Designing a minibinder for a tetratricopeptide repeat protein

A surface that mixes oily and charged side chains poses a chemical problem: a binder must cover the oily ones without burying a charge that has no partner. This site, on a tetratricopeptide repeat protein from the spotted fever group, placed leucines, isoleucines and tyrosines among glutamates and lysines.

Target sequence: MRKLGKYQDAIKSYDLAIKYKSDYAESYLEKGIALISMGKEKAAKANFHLALKYKPDLIVEYEAIINALRKLGNNLMADEIAEKIKILKDNL

Starting binder, a helical protein of 66 residues: SEREIIREGLPVLRRIIESMDPESPRAKELTAKLDKVLEMLKRGEPVEVIKEQFFELVEKMVIDAQ

Computed backbone of the complex, before any changes:
């Protein structure tokens, strides 16, 4: 199965969500992550900036969730979310 | 305590849901799951059961964002 088609389908879904609610930060975050996986760094950066524009506290909130998960012993889930935040921070 | 950790995490998750379209089936479903976790805390259900539901909520909201 081609990974590119999977990411393009994901972006299509996020674009529909953005069309429906243009200020929903999570849609821009997830689109940015998919774009990084496709090697589209400039487009990903634009989406990450929009995510933070619409939800300036996004990183703080996700980090609070990560911390809660670690305290509850779910480091696998915490690591998965932490990777999303690392990708965001590394591509601003 | 683990109960307090969960109780402190739920407002954060609610703020994320509140940034969604409130009319969407997804926002309504996630709100219902969050309210269920909160009610389980209020009823004093076993913490291991509440943790399972809390992890499922986080997974559906933040990891499986589709």
């Amino acid at each position: 199965m081609r990974k590119l088609g999977k990411y393009q389908d994901a972006i299509k879904s996020y674009d529909l969500a953005i069309k429906y609610k243009s200020d929903y930060a999570e849609s821009y975050l997830e689109k940015g992550i998919a774009l990084i996986s496709m090697g589209k760094e400039k487009a990903a950066k634009a989406n990450f900036h929009l995510a933070l524009k619409y939800k300036p506290d996004l990183i703080v909130e996700y980090e609070a969730i990560i911390n809660a998960l670690r305290k509850l012993g779910n480091n696998l889930m915490a690591d998965e979310i932490a990777e999303k935040i690392k990708i965001l921070k590394d591509n601003l | 305590s683990e109960r307090e950790i969960i109780r402190e995490g739920l407002p954060v998750l609610r703020r994320i849901i509140e940034s969604m379209d409130p009319e969407s089936p997804r926002a309504k479903e996630l709100t219902a799951k969050l309210d269920k976790v909160l009610e389980m805390l209020k009823r004093g259900e076993p913490v291991e059961v509440i943790k399972e539901q809390f992890f499922e909520l986080v997974e559906k909201m933040v990891i499986d964002a589709q």

All the structures and changes in binding here were computed, and none was measured. Each design was made from the best one so far, called the parent.

The first design combined F55H and Q66I. Binder F55 had rested on target L69, L72 and N74, and Q66 on target Y14. The variant was predicted to hold on about as tightly as the parent, which was kept. Histidine touched only target N74 and isoleucine grazed target S13, so the contacts did not explain the tie.

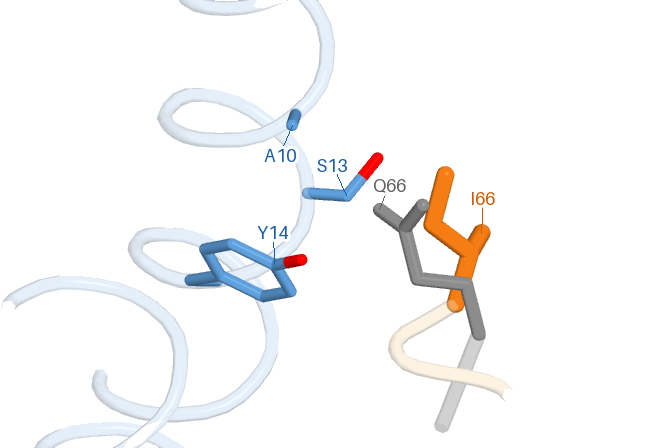
Q66I beside target A10, S13 and Y14, with the old side chain gray, the new one orange and target residues blue. Dashes in these pictures mark polar contacts in a single prediction; the text goes by what most predictions agree on, which may be fewer bonds.

L13M and E59A replaced a leucine lying against target I65 and a glutamate grazing target M77. Binding was expected to stay much the same, and the parent remained. Both new residues kept those partners, suggesting some tolerance at these positions.

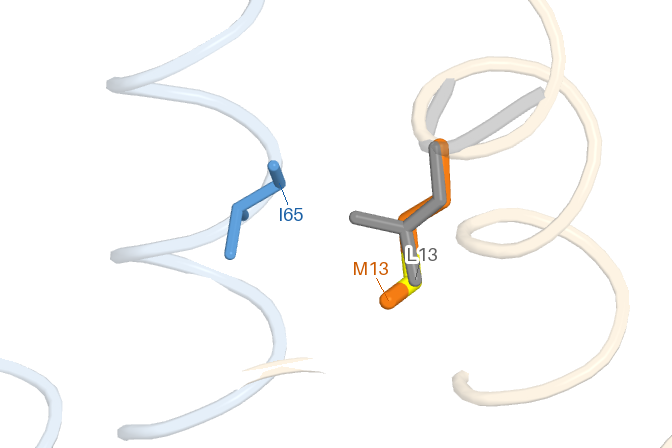
L13M beside target I65.

E2N and E59R changed binder E2, which touched target L72, and the glutamate near target M77. Predicted binding paralleled the parent's, so neither was adopted. Asparagine still met target L72, while arginine lay on target M77 and formed a salt bridge with target E80, for no net gain.

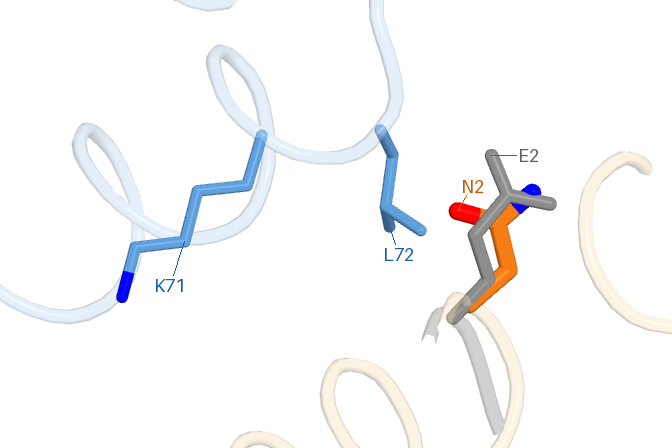
E2N beside target K71 and L72.

F54S and F55M replaced two phenylalanines on target L72, the second also reaching target L69 and N74. Predicted affinity was far lower than the parent's. No reliable bound arrangement emerged, perhaps because the two rings together had supplied important hydrophobic cover.

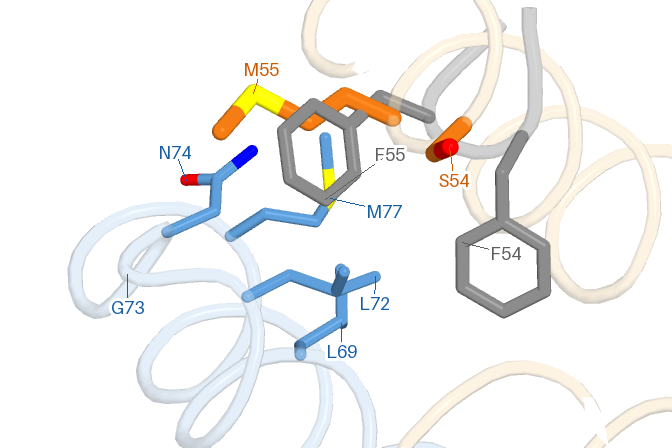
F54S and F55M with target L69, L72, G73, N74 and M77.

I16R and V62F changed two residues touching target Y62, with the valine also meeting target I81. The pair was predicted to favor complex formation, and this design became the parent. Arginine made a salt bridge with target E26 and a hydrogen bond to target Y62. Phenylalanine added target I65 to the valine's partners and kept a backbone hydrogen bond to target K84. Charge pairing, fuller packing or both could have helped.

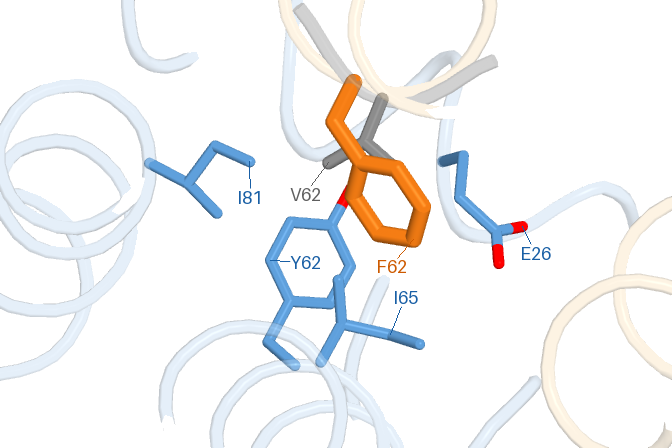
V62F among target E26, Y62, I65 and I81.

L13K, M20F, F54I and A65Q altered contacts with target I65, Y24, L72 and E30, respectively. The modelled binder held on far more loosely than the parent. It could not be placed with confidence. A lysine against oily target I65 was one plausible cause among the four replacements.

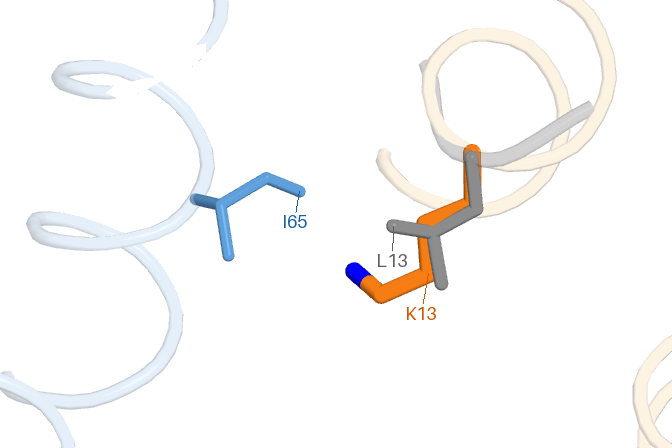
L13K beside target I65, with the variant laid onto the parent's pose.

V12A, R16M, V58L and I63D came next. Binder V12 had touched target E61 and I65, R16 target E26 and Y62, V58 target I65, L69 and M77, and I63 target M77, E80 and I81. The design was expected to bind less tightly. Leucine kept its predecessor's partners, but methionine lost the salt bridge, and alanine and aspartate made no lasting contact. Any of these losses might have mattered.

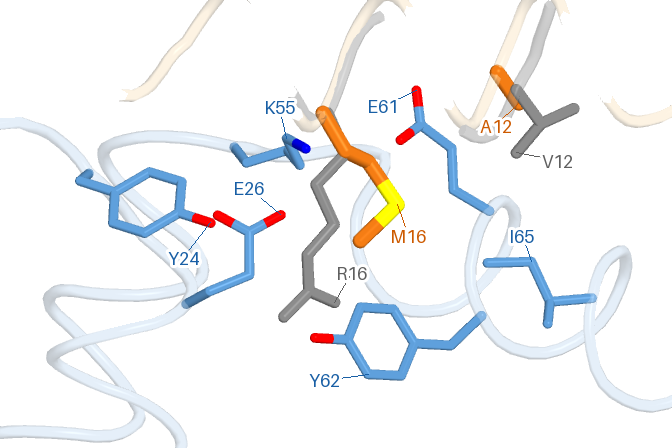
R16M and V12A with target Y24, E26, K55, E61, Y62 and I65.

I5K, R16G, F55L and A65W replaced the isoleucine on target A68, K71 and L72, the arginine paired with target E26, a ring on target L72 and the alanine on target E30. Computed binding fell far short of the parent's. Tryptophan spread across target Y14, Y24, E26, S27 and E30, but lysine and leucine both left target L72, and glycine offered no salt bridge. The losses apparently outweighed the added surface.

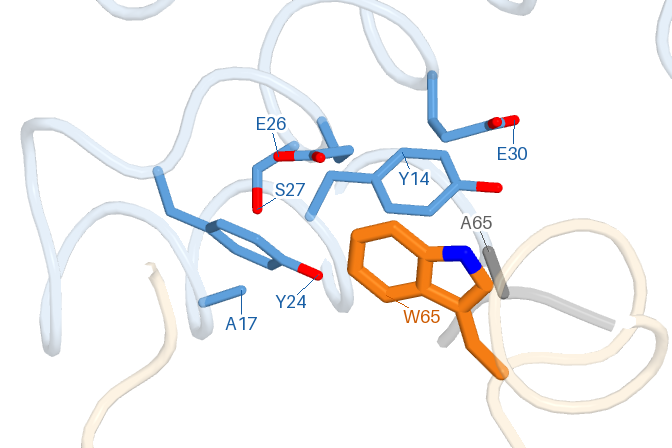
A65W among target Y14, A17, Y24, E26, S27 and E30.

M20E, D21W, F55W and E59V changed residues on or near target Y24, Y20, L72 and M77, respectively. Predicted affinity was lower. All four new side chains made contact, including a hydrogen bond from glutamate to target Y24, yet binder V12 and L13 came away from target I65. Added bulk may have lifted the first helix.

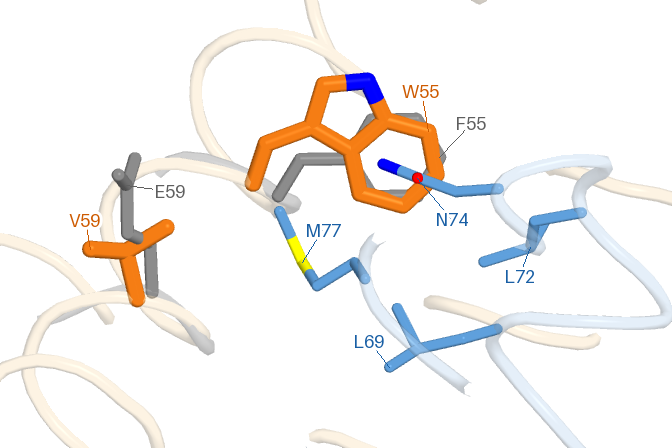
F55W and E59V with target L69, L72, N74 and M77.

G9K, R16K, I63L and Q66M replaced a glycine grazing target I65, the arginine on target E26, the isoleucine on target M77, E80 and I81, and a glutamine now without a steady partner. Modelled complex formation was about unchanged, and the parent stayed. Binder K16 bridged target E26 and E61, K9 met target A68, and M66 settled around target Y14. These contacts may have offset the departure of binder V12 and L13 from target I65.

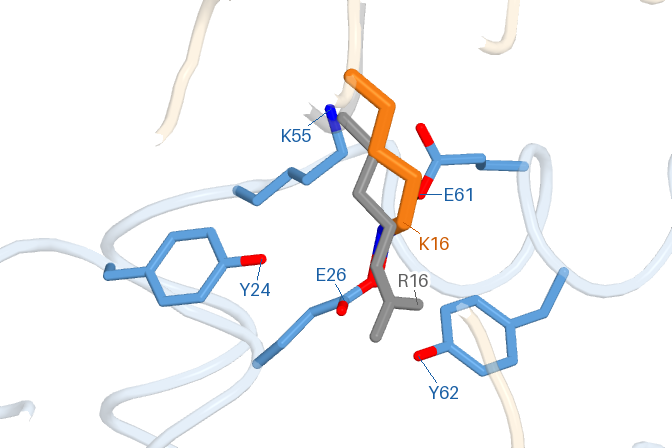
R16K with target Y24, E26, K55, E61 and Y62.

E2W and F55W enlarged two residues touching target L72. The binder was predicted to grip far more loosely. Its W2 only brushed that leucine, and its W55 lost target L69. Two tryptophans may have been too bulky for this patch.

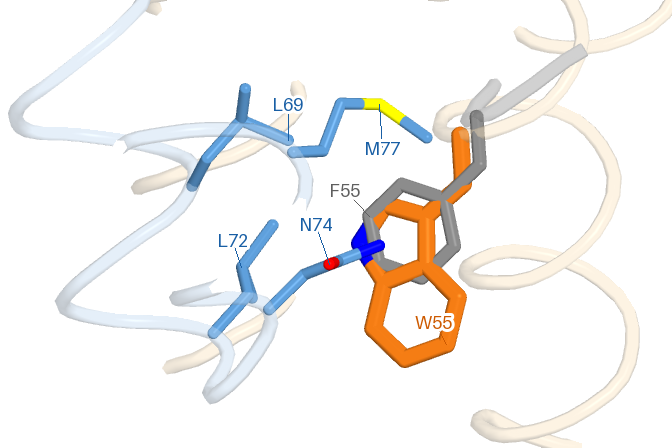
F55W with target L69, L72, N74 and M77.

S19D, E59Y, M61D and Q66N changed a serine on target Y24, the glutamate grazing target M77, and two residues without steady contacts. The design was expected to bind more tightly and became the parent. Binder D19 formed a salt bridge with target K55, and Y59 lay against target M77, while D61 and N66 made little or no contact. Binder R16 gained a bridge to target E61 but lost its hydrogen bond to target Y62. The larger charge network may have helped despite bringing like charges close, though no replacement was tested alone.

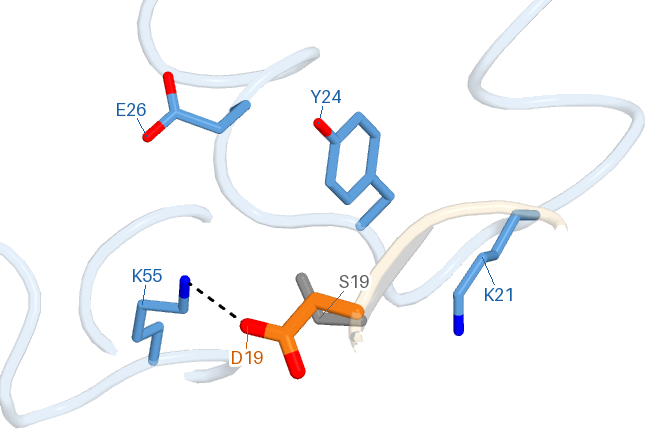
S19D with target K21, Y24, E26 and K55.

I6L and M20N changed residues on target L72 and Y24, respectively. In the prediction, binding underperformed the parent's. Both kept their partners, but binder D19, V58 and A65 lost contacts with target Y24, I65 and E30, respectively, hinting at a subtly poorer fit.

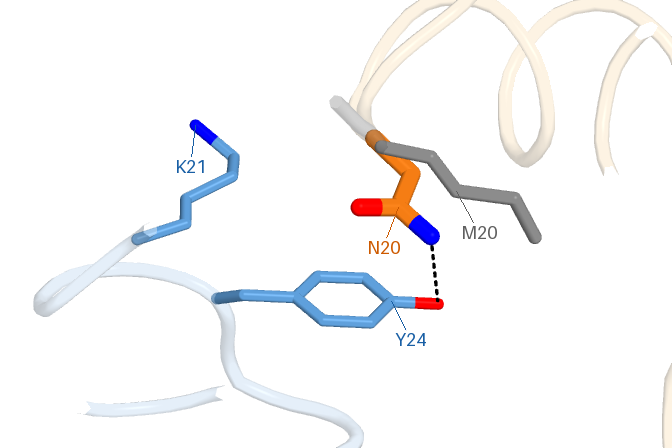
M20N beside target K21 and Y24.

E2D, D19S, I63L and N66H altered residues on target L72, K55 and I81, and one skimming target S13 and Y14. Computed affinity was similar, so the parent remained. Serine gave up the salt bridge while the others kept their contacts, suggesting that the bridge to target K55 was dispensable.

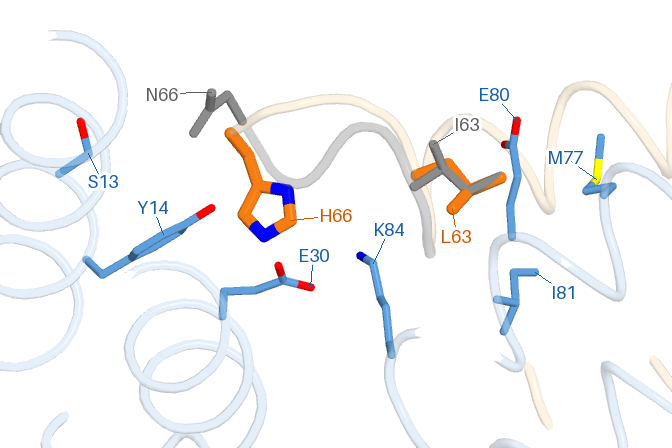
I63L and N66H with target S13, Y14, E30, M77, E80, I81 and K84.

D19P and F62T replaced the aspartate paired with target K55 and the ring on target Y62, I65 and I81. They were predicted to disfavor complex formation. Of those three partners threonine kept only target I81, though the backbone bond to target K84 survived. Lost packing or proline's strain on the helix could have been responsible.

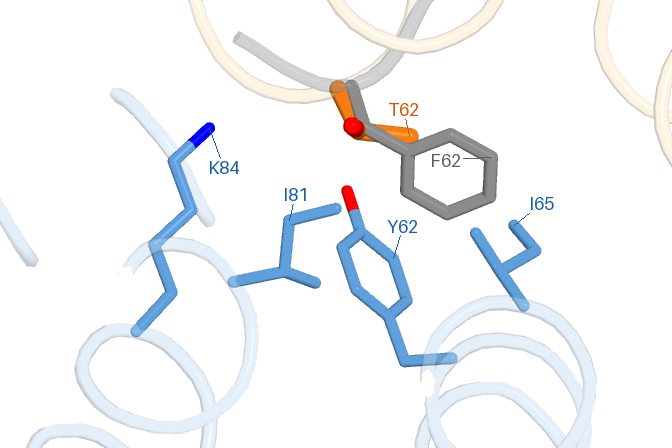
F62T with target Y62, I65, I81 and K84.

I5Y, R16P, D19E and K51M changed two residues on target L72, binder I5 and K51, and the two bridging target E26, E61 and K55. The predicted hold was far looser. No dependable complex emerged. Proline, which lacks the backbone hydrogen that a helix uses, was a reasonable suspect.

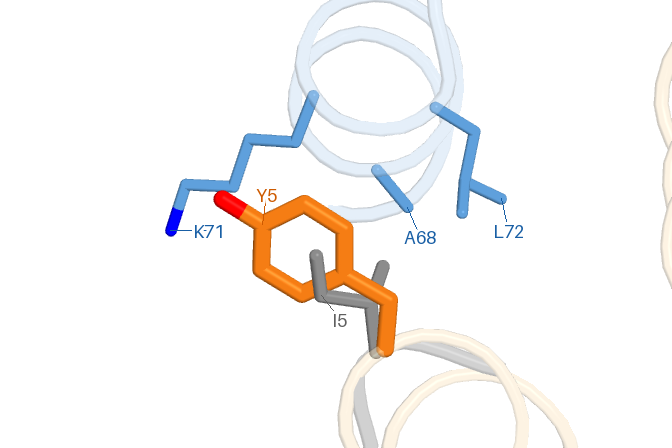
I5Y with target A68, K71 and L72, the variant laid onto the parent's pose.

R16P and Y59F replaced the arginine bridging target E26 and E61 and the tyrosine on target M77. This binder was expected to bind far less tightly. Position 16 gained a backbone hydrogen bond to target Y24 but lost both bridges, and phenylalanine only skimmed target M77. Proline seemed the likelier cause, although it was not isolated.

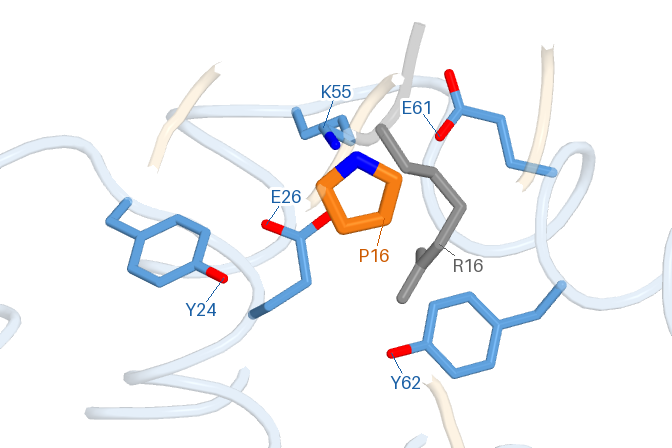
R16P with target Y24, E26, K55, E61 and Y62.

I5T, I6W, R16N and Y59R changed both isoleucines on target L72, along with that same arginine and tyrosine. Modelled binding trailed the parent's by a wide margin. The binder shifted, threonine made only glancing contact, and asparagine found no steady partner. A new bridge from binder R59 to target E80 apparently could not compensate.

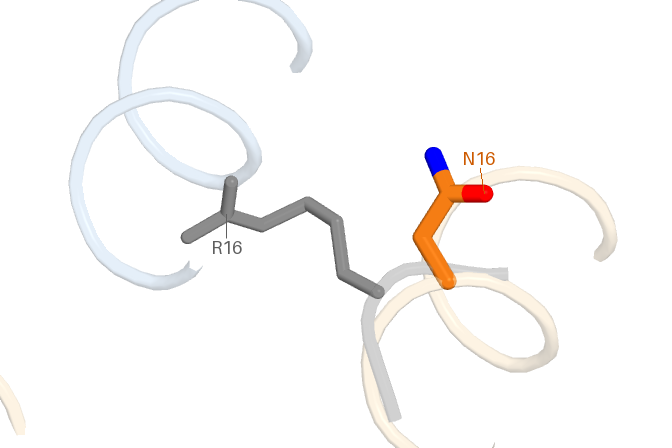
R16N with the parent laid onto the new pose and no target residue close enough to draw.

E2V, V12R, F62M and I63F replaced the glutamate on target L72, the valine on target I65, the ring on target Y62, I65 and I81, and the isoleucine on target E80 and I81. Predicted affinity was far lower than the parent's. With no trustworthy placement, there were no contacts to explain why, though a long, charged arginine may have suited oily target I65 poorly.

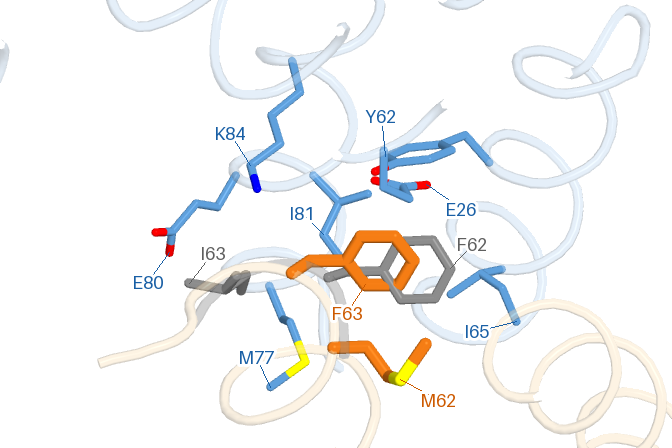
I63F and F62M with target E26, Y62, I65, M77, E80, I81 and K84, the variant laid onto the parent's pose.

The best design overall was the twelfth, carrying I16R, S19D, E59Y, M61D, V62F and Q66N. It was predicted to bind better than the starting binder, with a confidently modelled interface.

Final sequence: SEREIIREGLPVLRRRIEDMDPESPRAKELTAKLDKVLEMLKRGEPVEVIKEQFFELVYKDFIDAN

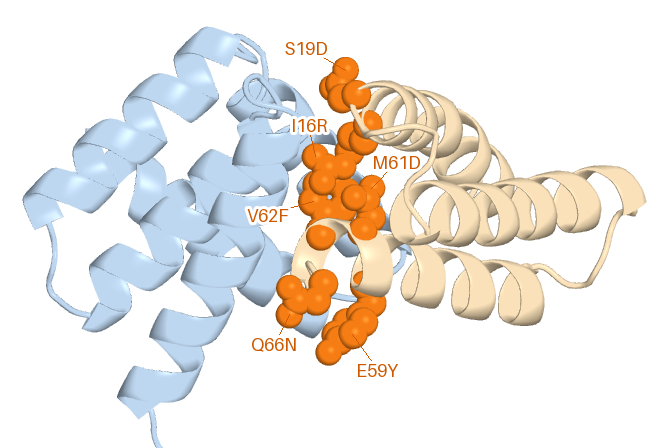
The whole final complex, with the target pale blue, the binder pale orange and the side chains that differ from the start as orange spheres.

Because replacements always came in groups, the preference at any one position was an inference. The predictions favored hydrophobic cover of moderate bulk: binder I5, I6, F54 and F55 around target L72, and binder V12, L13 and V58 against target I65. They also favored phenylalanine at binder position 62, spanning target Y62, I65 and I81, with isoleucine or leucine beside it at 63. At binder position 16 they favored a long, positive side chain, arginine or lysine, to pair with target E26 and E61, while positions 59 and 66 accepted varied chemistry. They argued against proline in the first helix, charges at the oily binder positions 5, 12, 13 and 63, and tryptophans crowded around target L72.